Side-chain edits in a minibinder against an N-acetyltransferase domain-containing protein

The target is an N-acetyltransferase domain-containing protein.

Target sequence: MPSLTFRAPTPADTDRCFEIENTAYEGDEAATHAKIATRIAQYPQGFLLLEEDGIIVGFINSGCAHQVIMADEAFKELVGHDPDAPNVVIMSVVVDPAHQGKGYSTRLMEAFVEQARGLGKRTIHLMCKERHVALYRKLGYQYVRPSPSDHGGMAWHEMVMAL

Starting binder sequence: SFIEELKEALAEAKTFQERAIILSKYYREVEKGGVSEEDKEELMEIIRENIKKSTRKNLIEFYKFILEKLQ

Co-folded model of the target and the binder:
Amino acid sequence: MPSLTFRAPTPADTDRCFEIENTAYEGDEAATHAKIATRIAQYPQGFLLLEEDGIIVGFINSGCAHQVIMADEAFKELVGHDPDAPNVVIMSVVVDPAHQGKGYSTRLMEAFVEQARGLGKRTIHLMCKERHVALYRKLGYQYVRPSPSDHGGMAWHEMVMAL
Amino acid sequence: SFIEELKEALAEAKTFQERAIILSKYYREVEKGGVSEEDKEELMEIIRENIKKSTRKNLIEFYKFILEKLQ
Repeated sequence: MPSLTFRAPTPADTDRCFEIENTAYEGDEAATHAKIATRIAQYPQGFLLLEEDGIIVGFINSGCAHQVIMADEAFKELVGHDPDAPNVVIMSVVVDPAHQGKGYSTRLMEAFVEQARGLGKRTIHLMCKERHVALYRKLGYQYVRPSPSDHGGMAWHEMVMAL
Repeated sequence: SFIEELKEALAEAKTFQERAIILSKYYREVEKGGVSEEDKEELMEIIRENIKKSTRKNLIEFYKFILEKLQ
């Protein structure tokens, strides 16, 4: 049985996270190497890795805001991020395609939610494709609205979980 | 063979993203070791061709990244 561990990243993890990001997303929504490096450097406490047998196979990254504006592109570089703010904004939830179908995205989200509760956060916000709305509802998120964001030319949907 | 399997997988790919997934998989096989220098060079050339044909900026950045790691 594989050994699964969750951990925060270090700068040495940037290259592997970039690889996963670019193989898991379609279109132009994948973060650049520089954005991933910034997220790891500036808020590692909001960046959660899943390892299978010592190999990173997925991650969630985030920032924190006092006022959540999902259309704020500068926030993807953590401009306006305040680690003491009560609202978590997820920017990526990804699993390496070679390791999909094992429930790892659910395991990642469950661990991330537990971590956010432990930090005293009040909400978690994310954007997802329509095909994932039902999944996030089952995980405890509520549908908010379609977003004006059109990364990758596809509609995105804002969801929120109260912690 | 390594290159024959790669070419067969790429022939079945329907999207640019499917091609990126395949190329990433084979790049990681090279990093594990046991792939001949001839096969590694052919993989690198296939990646270079995909850079020339791609119009998606994030995929071009990704392909340049894996090409650099293979060198």

All structures here are computed, and each outcome is a prediction drawn from the modelled interface rather than a measurement.

The first step changes binder Ala20 to Gly and Arg56 to Tyr, and the prediction, in short, is much worse binding. Originally, Ala20 grazes target Thr23, while Arg56, in a loop, brushes target Glu26 and Gly27. The variant cannot be placed reliably on the target. Glycine may loosen the second helix, but the edits cannot be judged separately. The starting sequence remains the working design.

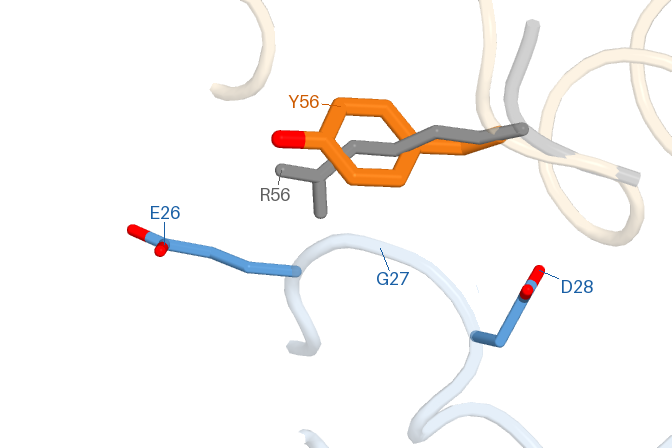
Binder Arg56 to Tyr near target Glu26, Gly27 and Asp28, with the old side chain gray, the new one orange and target residues blue. Throughout, dashed lines are the polar contacts of just the one model drawn; only those that persist from model to model count as bonds in the text.

With Ala20 to Lys alone, the predicted interaction benefits. Where alanine only skims target Thr23, lysine lies against target Asn22 and hydrogen-bonds to the backbone of Asn22 and Tyr25. Its length and terminal amine probably suit these backbone oxygens. Binder Arg56 also gains a salt bridge to target Asp28. This variant becomes the working design.

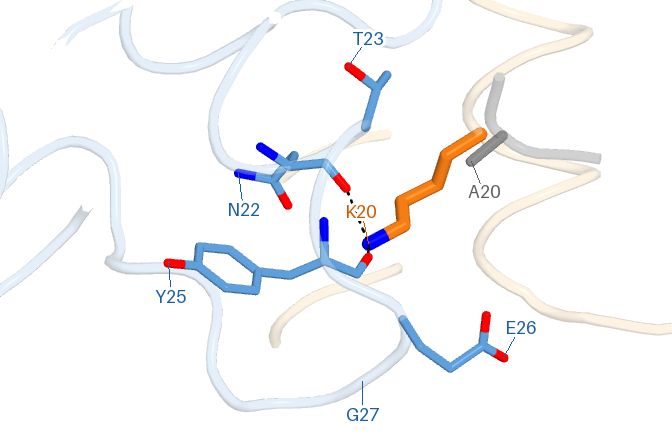
Binder Ala20 to Lys beside target Asn22, Thr23 and Tyr25.

A variant combining Lys20 to Ala with Phe62 to Tyr is expected to bind far less avidly than the working design. Alanine gives up the lysine's backbone hydrogen bonds, and the salt bridge from binder Arg56 disappears. In the fourth helix, Tyr62 keeps phenylalanine's contact with target Glu19 and Asn22, touches Thr23 and adds a hydrogen bond to Glu19. Losing lysine plausibly explains part of the decline, though tyrosine may contribute. Neither edit is kept.

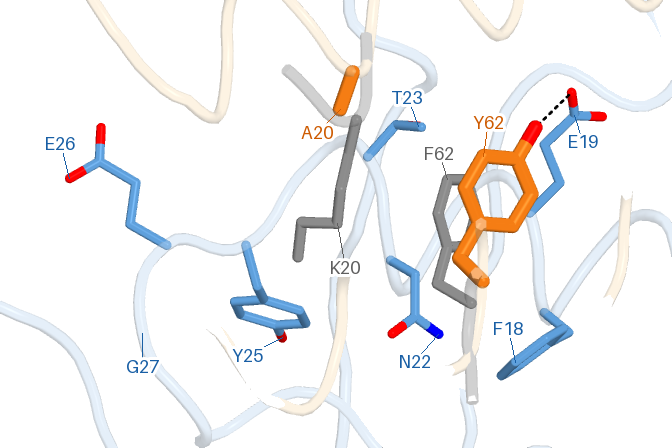
Binder Lys20 to Ala and Phe62 to Tyr, with target Glu19, Asn22, Thr23 and Tyr25.

Arg28 to Lys, in the binder's second helix, hurts modelled binding. Arginine forms salt bridges with target Glu19 and Asp96, whereas lysine retains only the Glu19 bridge and still sits near the positive target Arg16. The broad guanidinium group seems better able to span these acids, and Arg28 stays.

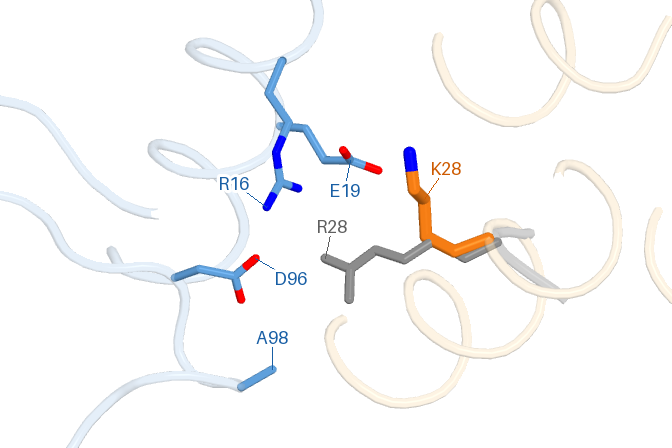
Binder Arg28 to Lys among target Arg16, Glu19 and Asp96.

Between the working design and its Tyr27 to Ala variant, the better predicted binder is the working design. The tyrosine rests against target Glu19, while alanine makes no lasting contact. A methyl group is presumably too small to cover the same surface, so the tyrosine is retained.

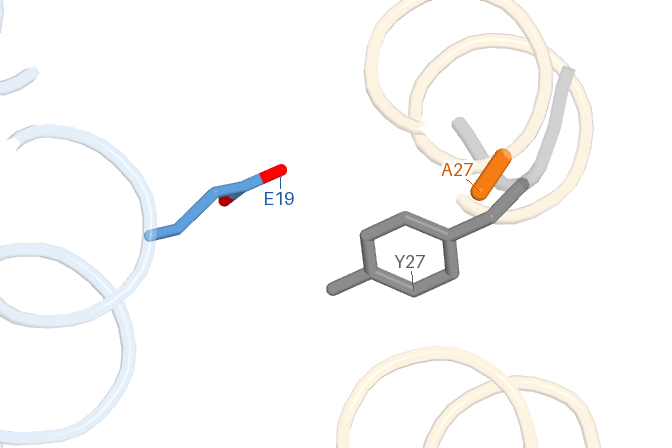
Binder Tyr27 to Ala beside target Glu19.

The Gln17 to Met variant is predicted to lose a great deal of affinity. Gln17, early in the binder's second helix, hydrogen-bonds to the backbone of target Thr23 and Ala24 and lies along Tyr25 and Glu26. Methionine has similar reach but no amide to donate those bonds, which may be why no dependable bound arrangement emerges. The edit is dropped.

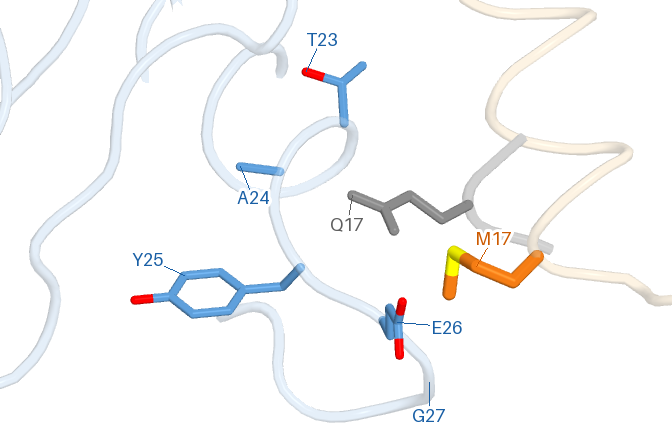
Binder Gln17 to Met against the target stretch from Thr23 to Gly27.

For Phe62 to Ser together with Lys69 to Glu, the short answer is far weaker predicted binding. Serine removes the ring that meets target Glu19 and Asn22, and glutamate reverses the charge that pairs with target Asp15. The variant has no trustworthy position on the target. Lost packing, charge repulsion or both could be responsible, and the working design stands.

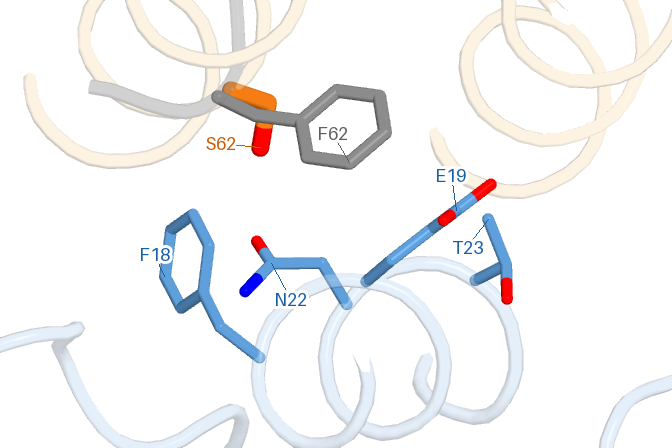
Binder Phe62 to Ser near target Glu19 and Asn22, with the variant laid onto the earlier design's pose.

When Gln17 to Arg accompanies Phe62 to Tyr, the computed interaction is essentially unaffected. Arginine trades glutamine's backbone hydrogen bonds for a salt bridge to target Glu29 and contact with Glu26, Gly27 and Met154. Tyr62 keeps target Asn22 but exchanges Glu19 for Phe18, while binder Ile21 loses touch with target Thr23 and Pro97. Gains and losses may cancel, and the pair is not adopted.

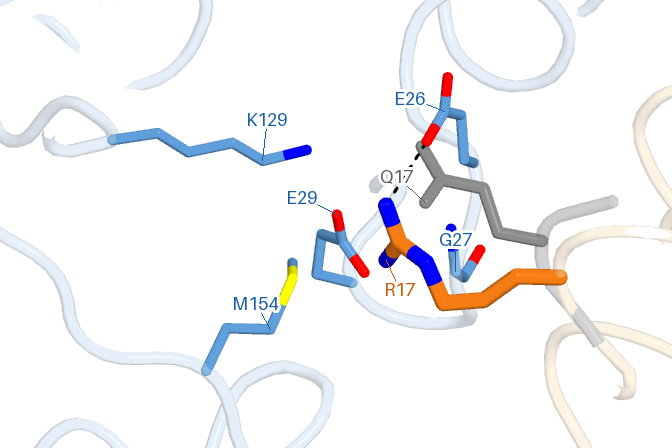
Binder Gln17 to Arg near target Glu26, Glu29 and Met154, with the old binder laid onto the new pose.

The variant carrying Tyr27 to Phe and Phe65 to Leu is expected to bind much less avidly than the working design. One edit removes a hydroxyl from the ring beside target Glu19, and the other removes the ring that covers target Asp15 and Phe18. Without a reliable complex, contacts cannot show which loss matters more. Both edits are discarded.

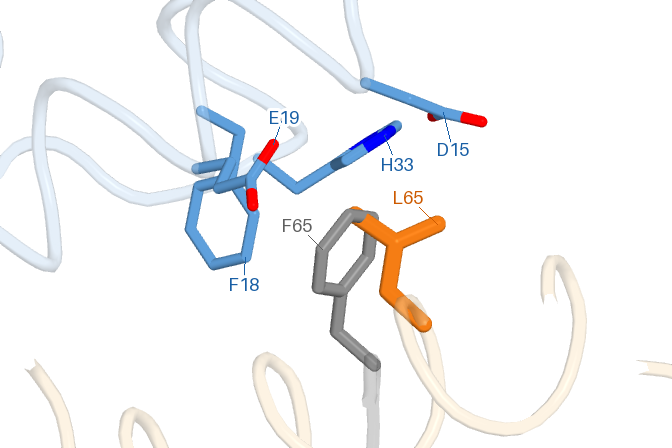
Binder Phe65 to Leu beside target Asp15, Phe18 and His33.

Tested alone, Lys69 to His hurts predicted binding severely. This fourth-helix lysine forms a salt bridge with target Asp15, and the variant finds no convincing placement. Histidine is shorter and mostly uncharged at neutral pH, so it probably cannot sustain the pairing. Lys69 remains.

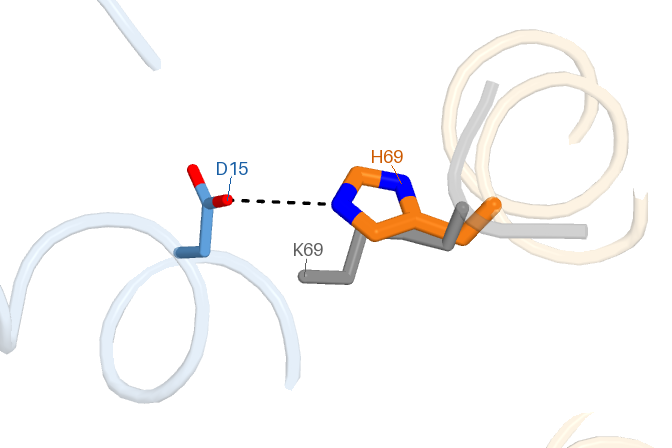
Binder Lys69 to His opposite target Asp15.

Of the working design and a variant with Gln17 to Asn and Phe65 to Ile, the working design is by far the better predicted binder, and is kept. Asparagine preserves the amide but may fall short of the target backbone at Thr23 and Ala24. Isoleucine offers no flat aromatic face to target Phe18. The variant's placement is uncertain, so either explanation is tentative.

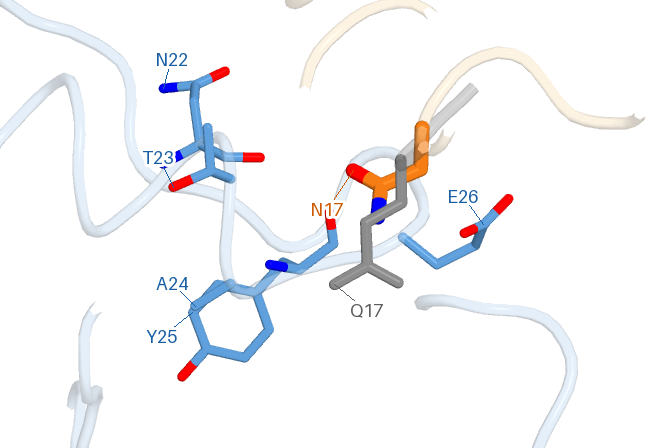
Binder Gln17 to Asn near target Thr23, Ala24 and Glu26, with the variant laid onto the earlier design's pose.

The Lys20 to Leu variant is expected to lose affinity. Leucine still touches target Asn22, but cannot make lysine's hydrogen bonds to the backbone of Asn22 and Tyr25. The bridge from binder Arg56 to target Asp28 also goes. Bulk alone appears insufficient here, and lysine is retained.

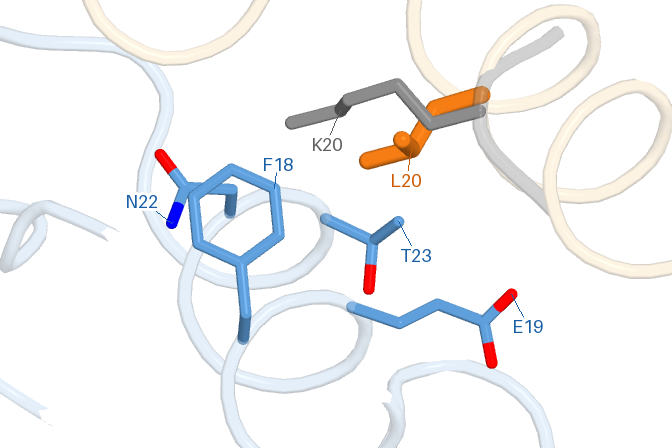
Binder Lys20 to Leu near target Asn22 and Thr23, with the old binder laid onto the new pose.

The brief verdict on Lys25 to Met, in the binder's second helix, is worse predicted binding. Neither side chain makes sustained contact with the target, so the contacts do not explain this result. The edit is set aside.

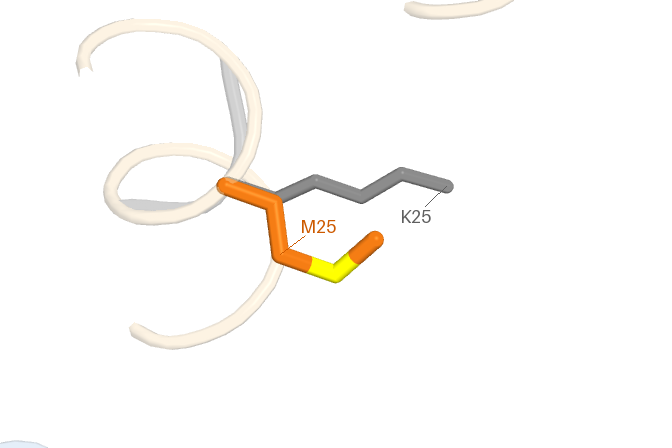
Binder Lys25 to Met, with no target residue close enough to be drawn.

With Gln17 to His, the modelled interaction suffers. Histidine preserves the hydrogen bond to the backbone of target Thr23 and the contact with Glu26, but loses the bond to Ala24 and the contact with Tyr25. Its rigid ring may follow this stretch less well than a flexible amide. Glutamine stays.

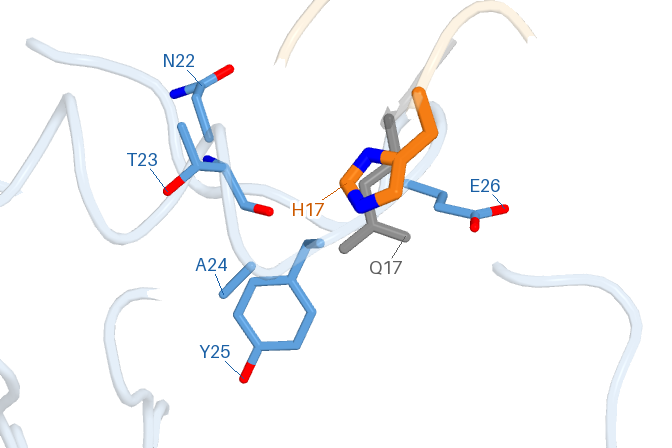
Binder Gln17 to His along the target stretch from Asn22 to Glu26.

The Phe62 to Leu variant is predicted to bind more avidly than the working design. Leucine keeps the contact with target Asn22 and gives up that with Glu19. Meanwhile binder Lys20 and Ser24 gain hydrogen bonds to target Thr23, although some neighbouring packing is lost. A smaller hydrophobic side chain may let the helices settle more comfortably against the target. Leu62 joins Lys20 in the working design.

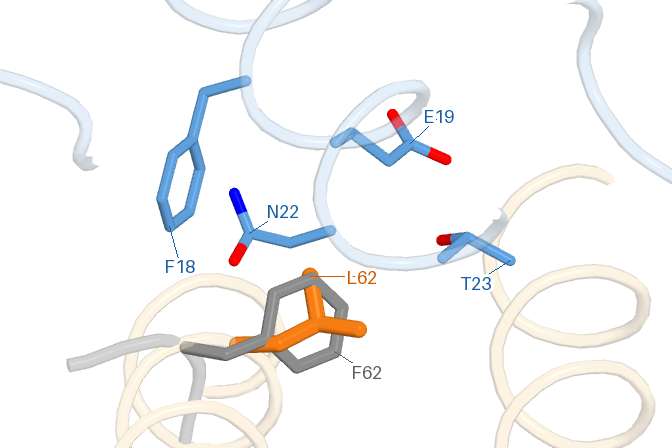
Binder Phe62 to Leu beside target Glu19, Asn22 and Thr23.

Asn58 to Leu, near the start of the binder's fourth helix, greatly hurts computed binding. Asparagine hydrogen-bonds to the backbone of target Glu26 and Gly27, whereas leucine merely leans on target Asp28 and Ala30. Nonpolar contact seems a poor substitute for hydrogen bonding in this acidic loop, and Asn58 is kept.

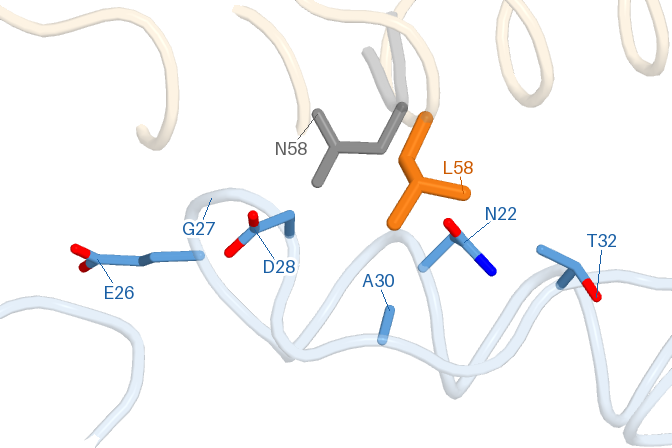
Binder Asn58 to Leu near target Glu26, Gly27, Asp28 and Ala30.

Between the working design and a variant with Phe16 to Leu and Leu23 to Gly, the variant is much the better predicted binder. Both positions lie in the second helix. Leu16 reaches target Gly27, where phenylalanine has no steady contact, while binder position 23 has none before or after. Binder Lys20 regains its packing against target Asn22 and bonds to the Gly27 backbone, as the bonds from Lys20 and Ser24 to target Thr23 disappear. The helix may sit better against the target loop, but neither edit can be credited alone. Both are carried forward.

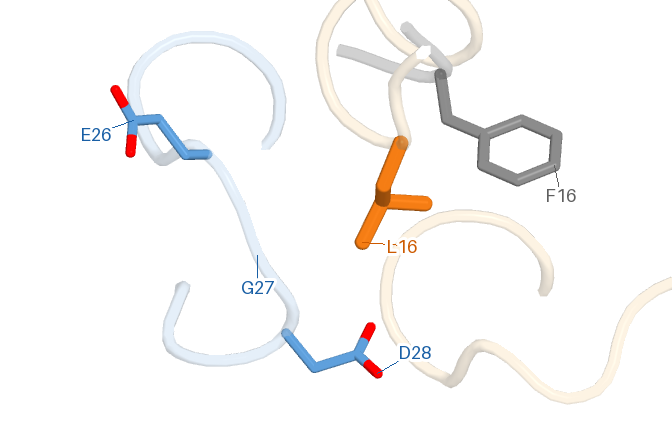
Binder Phe16 to Leu beside target Glu26, Gly27 and Asp28.

The Glu8 to Arg variant is expected to keep roughly the affinity of the working design. Neither residue at this first-helix position holds a contact with the target, which probably explains why reversing the charge matters so little. The edit is not adopted.

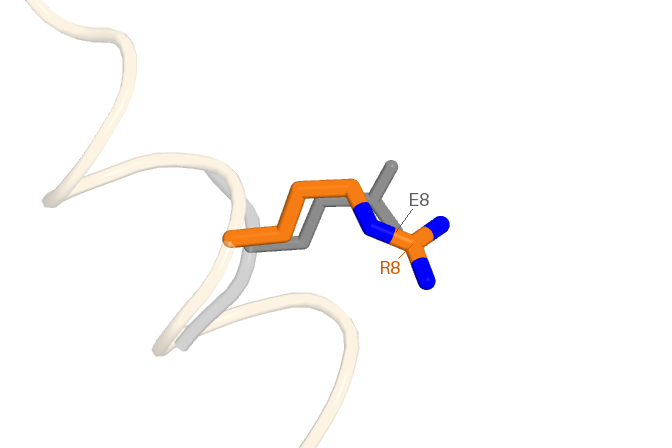
Binder Glu8 to Arg, with no target residue near enough to be drawn.

The best design overall carries Phe16 to Leu, Ala20 to Lys, Leu23 to Gly and Phe62 to Leu. Its interface is modelled with confidence, and it is predicted to bind far better than the starting design.

Final binder sequence: SFIEELKEALAEAKTLQERKIIGSKYYREVEKGGVSEEDKEELMEIIRENIKKSTRKNLIELYKFILEKLQ

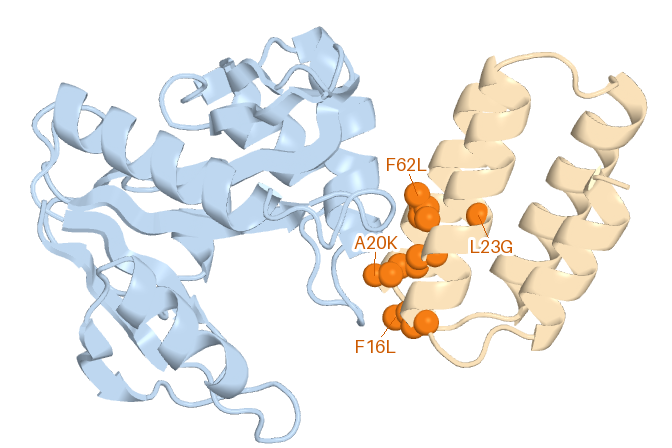
The whole final complex, with the target pale blue, the binder pale orange and side chains that differ from the start as orange spheres.

The predictions favor a binder that offers hydrogen bonds to the target backbone from Asn22 to Ala30. Binder Gln17, Lys20 and Asn58 supply them, and a nonpolar replacement at any of these positions weakens predicted binding. The target's acids are best met by long, positive side chains: Arg28 for target Glu19 and Asp96, and Lys69 for target Asp15. Binder Arg56 similarly pairs with target Asp28, though it is never edited alone.

For packing, the predictions favor tyrosine over alanine at binder position 27 and leucine over phenylalanine at 62. Leu16 and Gly23 are supported as a pair, and the case for keeping Phe65 against target Phe18 rests only on combined edits. The predictions argue against trading backbone hydrogen bonds for hydrophobic bulk, shortening or neutralizing the salt-bridge partners, and assuming that a residue without target contacts, such as binder Lys25, is free to change.